Shaping a minibinder against a Flavobacteriales replicase

A phenylalanine sits on one helix of this target, a Flavobacteriales replicase, offering its ring to any partner that comes near. Acidic side chains lie to one side of it, and a nearby helix is rich in lysine and arginine. Our 86-residue helical minibinder spans this mixed surface.

The target, possibly one domain of the full protein: MIEREYLDVNTIAKTNEMSARNVRKIINKIKHKKSKDLLYKDKLDQWQVHHLLLPEFKRKRNKIVKHYALTIDPCCDYSNKDIDEIMQFVFTQTGDENLEINYTIEKKKANNQNHIHCYIKSNQKRKLLQCVKLAFTKTNYYENDIYDLEGWKRYITKDGNPINTIKN

The starting binder: MSEQKEFMSLLEFANDLLDDEEFFKEVARLKRLAIKAEAKQEGKSYKEVADDYFEGLREDIEELMKNPERREKLLKKLDKIKKEVQ

This is the structural model for those sequences.
Amino acid sequence: MIEREYLDVNTIAKTNEMSARNVRKIINKIKHKKSKDLLYKDKLDQWQVHHLLLPEFKRKRNKIVKHYALTIDPCCDYSNKDIDEIMQFVFTQTGDENLEINYTIEKKKANNQNHIHCYIKSNQKRKLLQCVKLAFTKTNYYENDIYDLEGWKRYITKDGNPINTIKN
Amino acid sequence: MSEQKEFMSLLEFANDLLDDEEFFKEVARLKRLAIKAEAKQEGKSYKEVADDYFEGLREDIEELMKNPERREKLLKKLDKIKKEVQ
Repeated sequence: MIEREYLDVNTIAKTNEMSARNVRKIINKIKHKKSKDLLYKDKLDQWQVHHLLLPEFKRKRNKIVKHYALTIDPCCDYSNKDIDEIMQFVFTQTGDENLEINYTIEKKKANNQNHIHCYIKSNQKRKLLQCVKLAFTKTNYYENDIYDLEGWKRYITKDGNPINTIKN
Repeated sequence: MSEQKEFMSLLEFANDLLDDEEFFKEVARLKRLAIKAEAKQEGKSYKEVADDYFEGLREDIEELMKNPERREKLLKKLDKIKKEVQ
């Protein structure tokens, strides 16, 4: 049996539990961005897709990225501007193509220091948390799964603070 | 997972990334921000806060990083950041 490095549309559809039409739709989306060594039409006018391109055909359900809650309590009093710059650093350095950081800045009444509440969509949570710890220098943080995203949104905006969003 | 393991993971993460000049400059800038904010909050001089921060970080690296080549690499980067911040 000769092992193929290339796959046809029907094989990709079966392997990834999607329709052949959806496979062709994805091919049409990426064909101008990929080398002919990875994606070409053969003599029978059939698409041949290199196995290195298989990640492009993941179902949305298989690639569902959960939101998680993150509260950052820096050990020093950063301004809103400082926090915006630090959050931009975290976004850039995490380097996750699907990253979305949503955050509010809230002054704690007890000490008048800013802390940050987030809901974040990321494929690279560990790397993001490392970037947060590096960027804020000395900080406490609390990370949890979100069971009720709308409830969390209401909680972090309860004092009227706007949600700031960083995404591609 | 222990707090020491998490800190060691962070040190190794930073050690590899600090070879990149753009990353190095951003980290130095962020450390200046943190030191300035702490100095204002604690009523201490910038120099006092910076010296304490880098001395403590050096002590932690020397205690926790066992691989001498990785440790020395990071300590060199720490010295460069200290110069850039001060």

The structures here are computed, and every verdict on binding is a prediction from a modeled interface, not a measurement.

At the start, the binder's first helix lies along the target's R126, Q130 and K133. Its second crosses that phenylalanine, F89, and runs on toward the loops holding the target's C76 and K138. In each round, a script makes several mutations to the baseline, the best design so far. Mutations always refer to the binder.

The first round, E26F, K31E and A37F, is predicted to diminish binding. Both new rings find partners, F26 at the target's E85, I86 and F89, and F37 around its C76. But E31 gives up lysine's hydrogen bonds to the target's T137 and L134 backbone, and the added packing may not cover that loss.

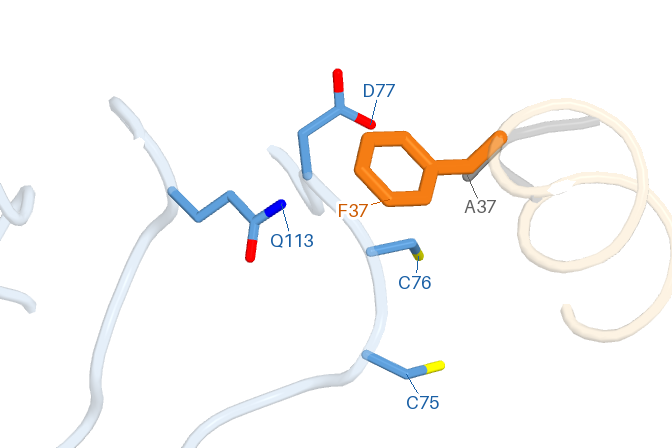
A37F near the target's C75, C76, D77 and Q113, with the old binder overlaid on the new pose; old side chains are gray, new ones orange and target residues blue. These views use one predicted model apiece and draw its polar contacts as dashes; the description keeps to bonds found in a majority of the models.

With A14K, L30G and E38S, the prediction is sharply diminished binding, and no reliable pose emerges. Glycine removes the leucine that rested against the target's F89 and A135 and tends to loosen a helix, while serine cannot keep the salt bridge to its K138. Position 14 had only grazed the target.

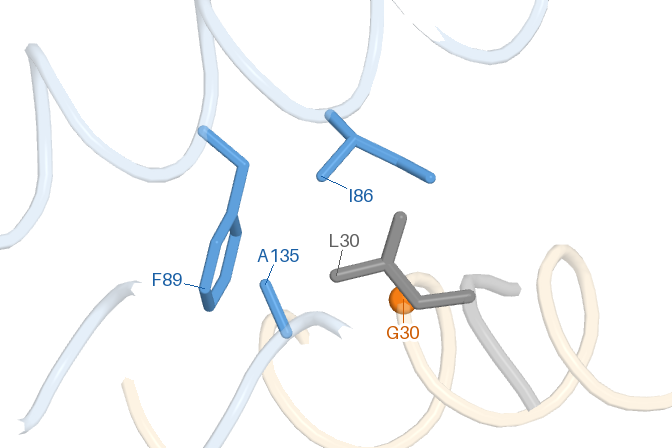
L30G beside the target's I86, F89 and A135.

S9K, F13L and L33K are also predicted to diminish binding greatly, leaving the binder's placement uncertain. S9 had hydrogen-bonded to the target's R126 and Q130, and F13 lay against its K127, Q130 and C131. A lysine next to R126 may be repelled, though no new contacts can confirm it.

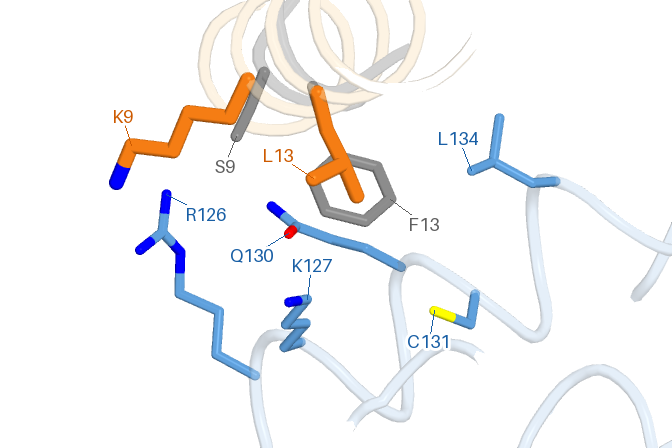
F13L and S9K with the target's R126, K127, Q130, C131 and L134.

Pairing S9N with F23W leaves predicted binding about the same. N9 loses serine's hydrogen bonds. W23 keeps the target's F89, trades L134 for T92 and hydrogen-bonds to Q93, so the gains and losses may cancel.

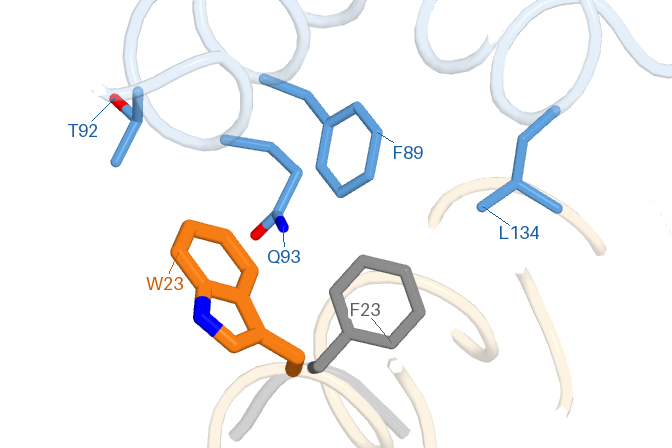
F23W among the target's F89, T92, Q93 and L134.

F13E, L33E and A37I likewise make little difference to predicted binding. E13 replaces aromatic packing with a salt bridge to the target's R126 and a hydrogen bond to Q130, suggesting that an acid can serve on this basic helix. E33 makes no lasting contact, and I37 extends to the target's D77 and Y78.

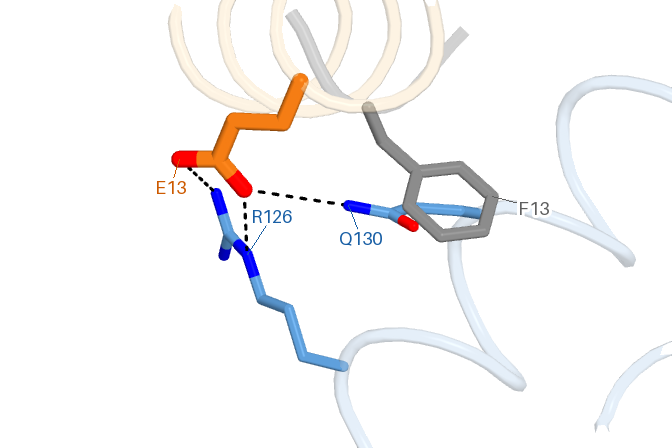
F13E by the target's R126 and Q130, with the old binder overlaid on the new pose.

Next come S9D and V27Y, which are predicted to boost binding. Aspartate turns a hydrogen bond with the target's R126 into a salt bridge, and tyrosine settles against its L134, which valine only brushed. Charge pairing and fuller hydrophobic cover could both contribute. The baseline takes both mutations.

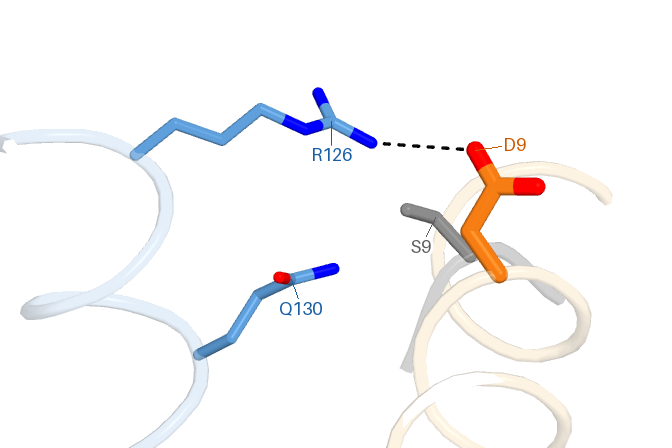
S9D facing the target's R126 and Q130.

D9L, F23G and A34L are expected to diminish binding severely. The new salt bridge disappears, and position 23 no longer has a ring to lay on the target's F89. As the binder shifts, L34 keeps the target's Y78 and exchanges T137 for I86, probably too little compensation.

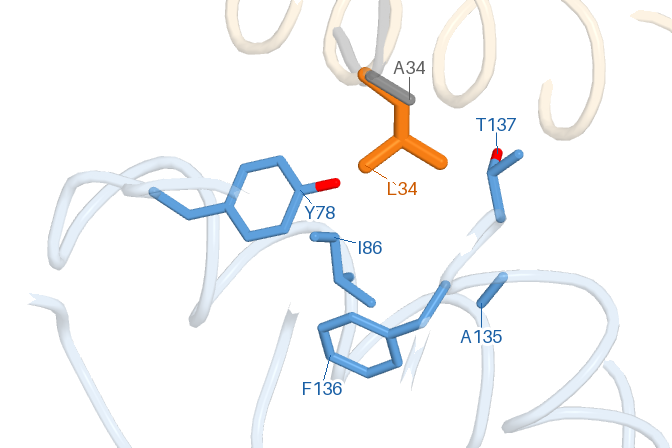
A34L near the target's Y78, I86 and T137, with the old binder overlaid on the new pose.

Predicted binding is greatly diminished by R29N, L30K and A34Y. The binder moves, and none of the three keeps a stable contact. R29's salt bridge to the target's E85 is gone, as is D9's to R126. A charge at position 30 plausibly fits badly against the target's nonpolar I86, F89 and A135.

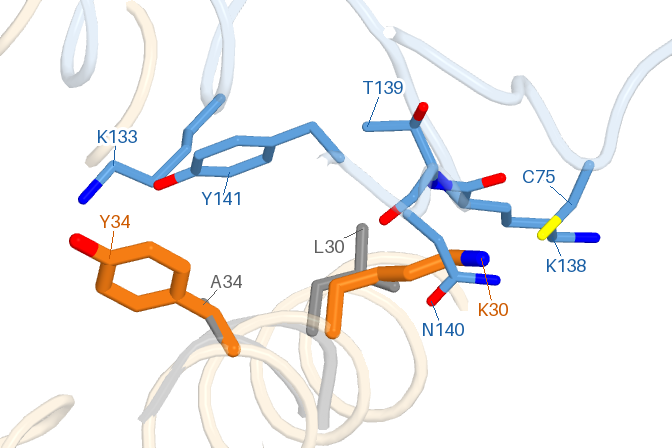
L30K and A34Y with the target's C75, K133, K138 and Y141, the old binder overlaid on the new pose.

For F13N, A34M and Q41M, the model again points to much diminished binding. N13 has a hydrogen bond to the target's Q130 but lacks the ring's broad contact, and M34 lies against its C76 and Y78. Methionine cannot reproduce Q41's hydrogen bonds to the target's Q113 and D77 backbone, which may matter along this polar edge.

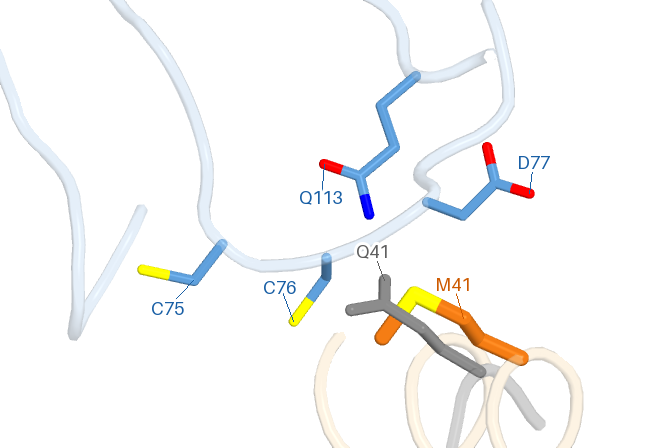
Q41M beside the target's C75, C76, D77 and Q113.

L10F, F23L and E38D look conservative, yet are predicted to diminish binding heavily, with no trustworthy pose. The original residues touched the target around K133, at F89 and at K138, respectively. Changes in shape or reach may be enough, but the contacts cannot say which matters.

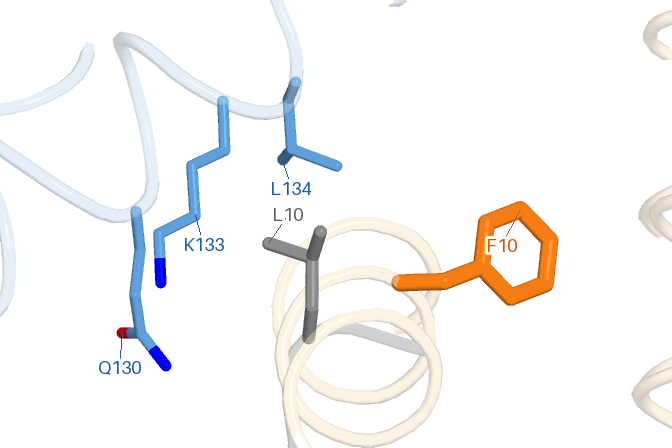
L10F near the target's Q130, K133 and L134, with the variant overlaid on the earlier pose.

The combination of L10E, L30I and A34I is predicted to diminish binding. E10 forms a salt bridge with the target's K133 but gives up Q130 and L134, while I30 keeps all of leucine's partners. I34 reaches the target's I86, and the binder's A37 loses C76, perhaps because extra bulk nudges the helix.

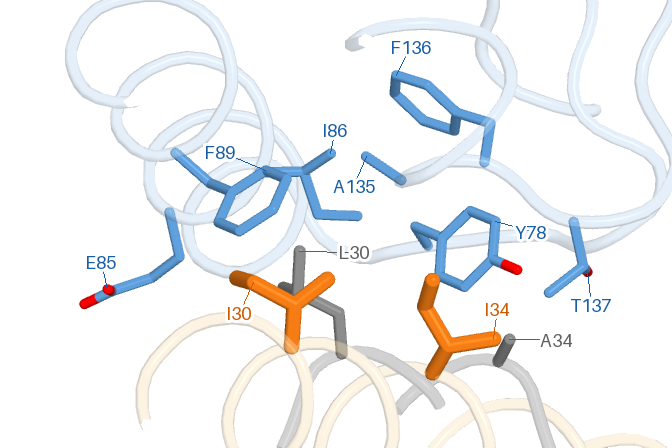
L30I and A34I amid the target's Y78, I86, F89, A135 and T137.

E12D, L30V and E38Q together are predicted to boost binding. Position 12 has no regular contact either way, and Q38 actually loses the salt bridge to the target's K138. V30 retains the target's I86, F89 and A135, while the binder's Y27 gains F89 and its L33 gains E85. The smaller valine may let its neighbors sit closer. All three join the baseline.

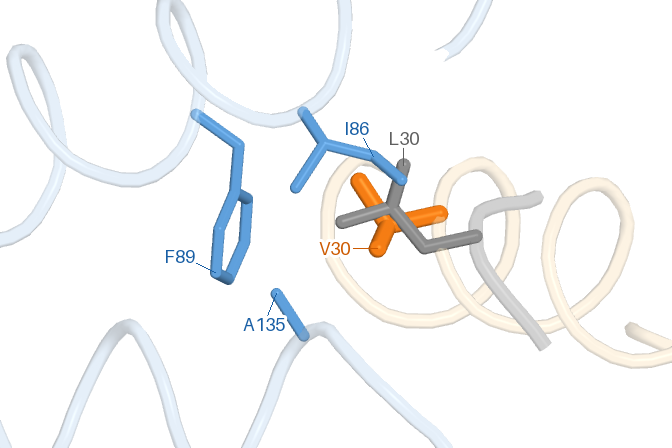
L30V against the target's I86, F89 and A135.

Trying R29N with the reversal V30L gives diminished predicted binding. N29 manages only a hydrogen bond to the target's E85, where arginine paired charges. Leucine touches the same residues as valine, but the binder's Y27 loses F89. Either mutation could be responsible.

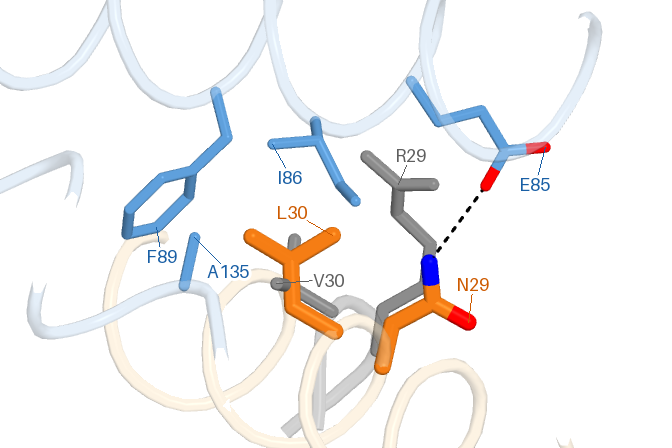
V30L and R29N with the target's E85, I86, F89 and A135.

L33F and Q41I are predicted to diminish binding too. F33 adds the target's D82 and I86 to its contact with E85, and the binder's K36 and K40 gain salt bridges. However, I41 forfeits the hydrogen bonds to the target's Q113 and D77 backbone, as methionine did, and that may outweigh the gains.

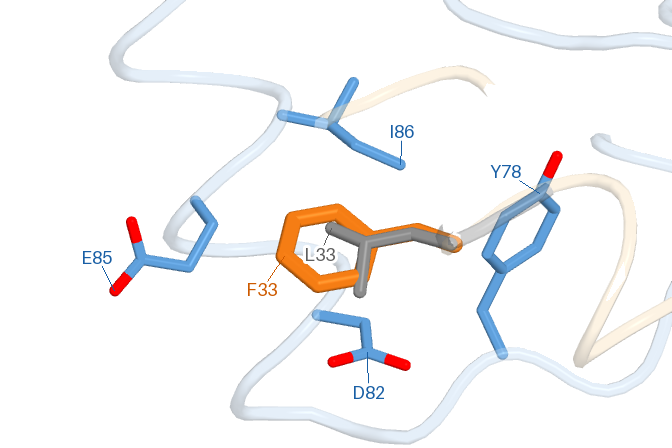
L33F next to the target's Y78, D82, E85 and I86.

From Q4E, E6K and L33I comes a predicted boost in binding. I33 nestles among the target's Y78, D82, E85 and I86, whereas leucine reached only E85. K6 gives up the salt bridge to the target's K133, and the pose shifts: the binder's L10 leaves its old partners, while E4, F7 and M8 meet the target's L52. The gain may come from either helix, and all three mutations enter the baseline.

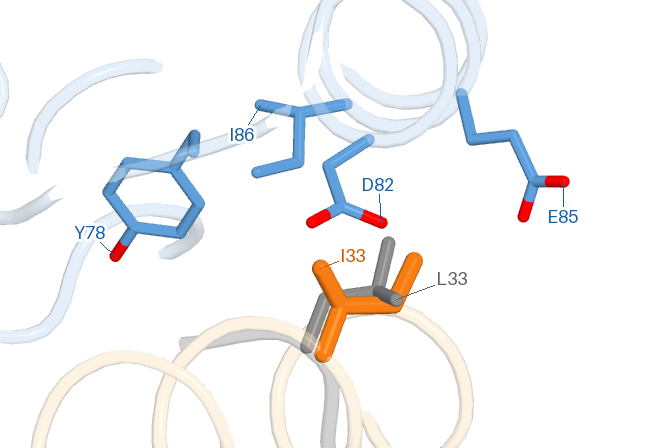
L33I among the target's Y78, D82, E85 and I86, with the old binder overlaid on the new pose.

D16S, K31E and E42K are expected to diminish binding. S16 drops a salt bridge to the target's K127, and E31 cannot donate lysine's hydrogen bond to its L134 backbone. K42 puts a positive charge near the target's K138, where glutamate had paired with it. Each is a plausible cost.

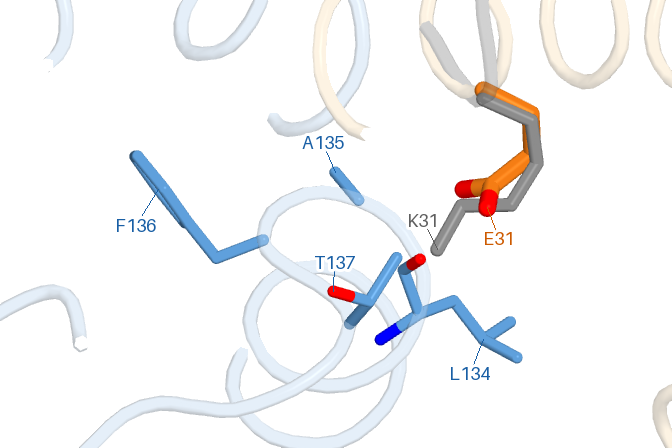
K31E by the target's L134, A135, F136 and T137.

A large predicted drop in binding follows F23Y and I33T. Y23 stays on the target's F89 and Q93 but loses L134. T33 hydrogen-bonds to the target's E85 while letting go of Y78 and I86. Both mutations add a hydroxyl and shed nonpolar contact, apparently a poor trade in this pose.

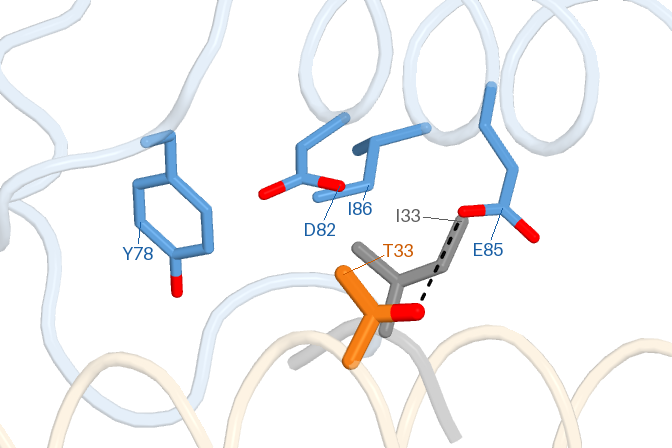
I33T with the target's Y78, D82, E85 and I86.

K5Y, F23H and A34S are predicted to diminish binding. Y5 loses lysine's hydrogen bond to the target's Y141, and H23 keeps only Q93, leaving F89 and L134. S34 preserves alanine's contacts and adds a hydrogen bond to the target's A135 backbone. The pose shifts as well, taking the binder's E4 and F7 off the target's L52, so the lost packing may dominate.

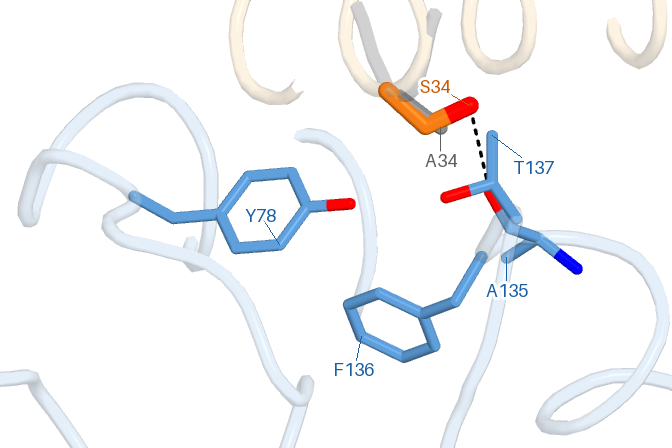
A34S near the target's Y78, A135, F136 and T137, with the old binder overlaid on the new pose.

The best design overall is the baseline from round 15, carrying Q4E, E6K, S9D, E12D, V27Y, L30V, L33I and E38Q. It is predicted to bind far better than the start, and its interface is modeled with confidence.

The final binder: MSEEKKFMDLLDFANDLLDDEEFFKEYARVKRIAIKAQAKQEGKSYKEVADDYFEGLREDIEELMKNPERREKLLKKLDKIKKEVQ

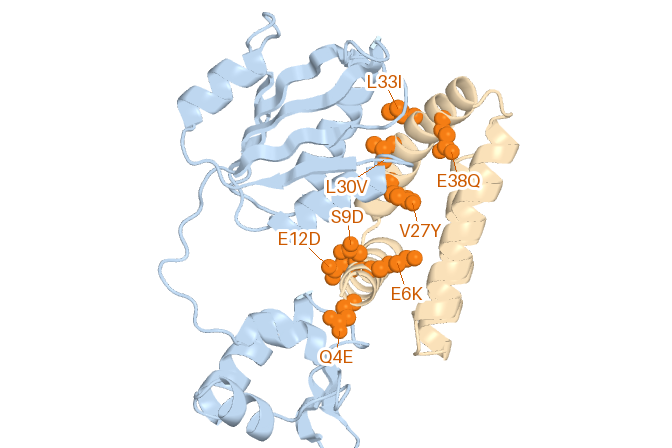
The final complex, with the target pale blue, the binder pale orange and side chains that differ from the start as orange spheres.

Because the mutations came in groups, the lessons for single positions are inferences. The predictions favor a hydrophobic center on the binder's second helix. That means F23 and Y27 over the target's F89 and L134, a compact V30 against its I86, F89 and A135, and a branched I33 reaching its Y78. Tryptophan appears tolerated at binder position 23, while alanine remains the best choice seen at 34.

Around that center, the predictions favor matched polar partners. The binder's D9 and D16 meet the target's basic R126, K133 and K127, R29 pairs with its E85, and E42 with its K138. Lysine at 31 and glutamine at 41 supply hydrogen bonds to the target's backbone. In the final pose, the binder's F7 and M8 add nonpolar contact at the target's L52.

The choices to avoid, by these predictions, are glycine or lysine at binder position 30, a smaller or more polar residue at 23, bulk at 34, an acid at 31 and a nonpolar side chain at 41. Positive charge at 9 or 42 also looks unfavorable. Several variants gain contacts yet lose predicted binding, so the models favor adding packing while keeping these anchors in place.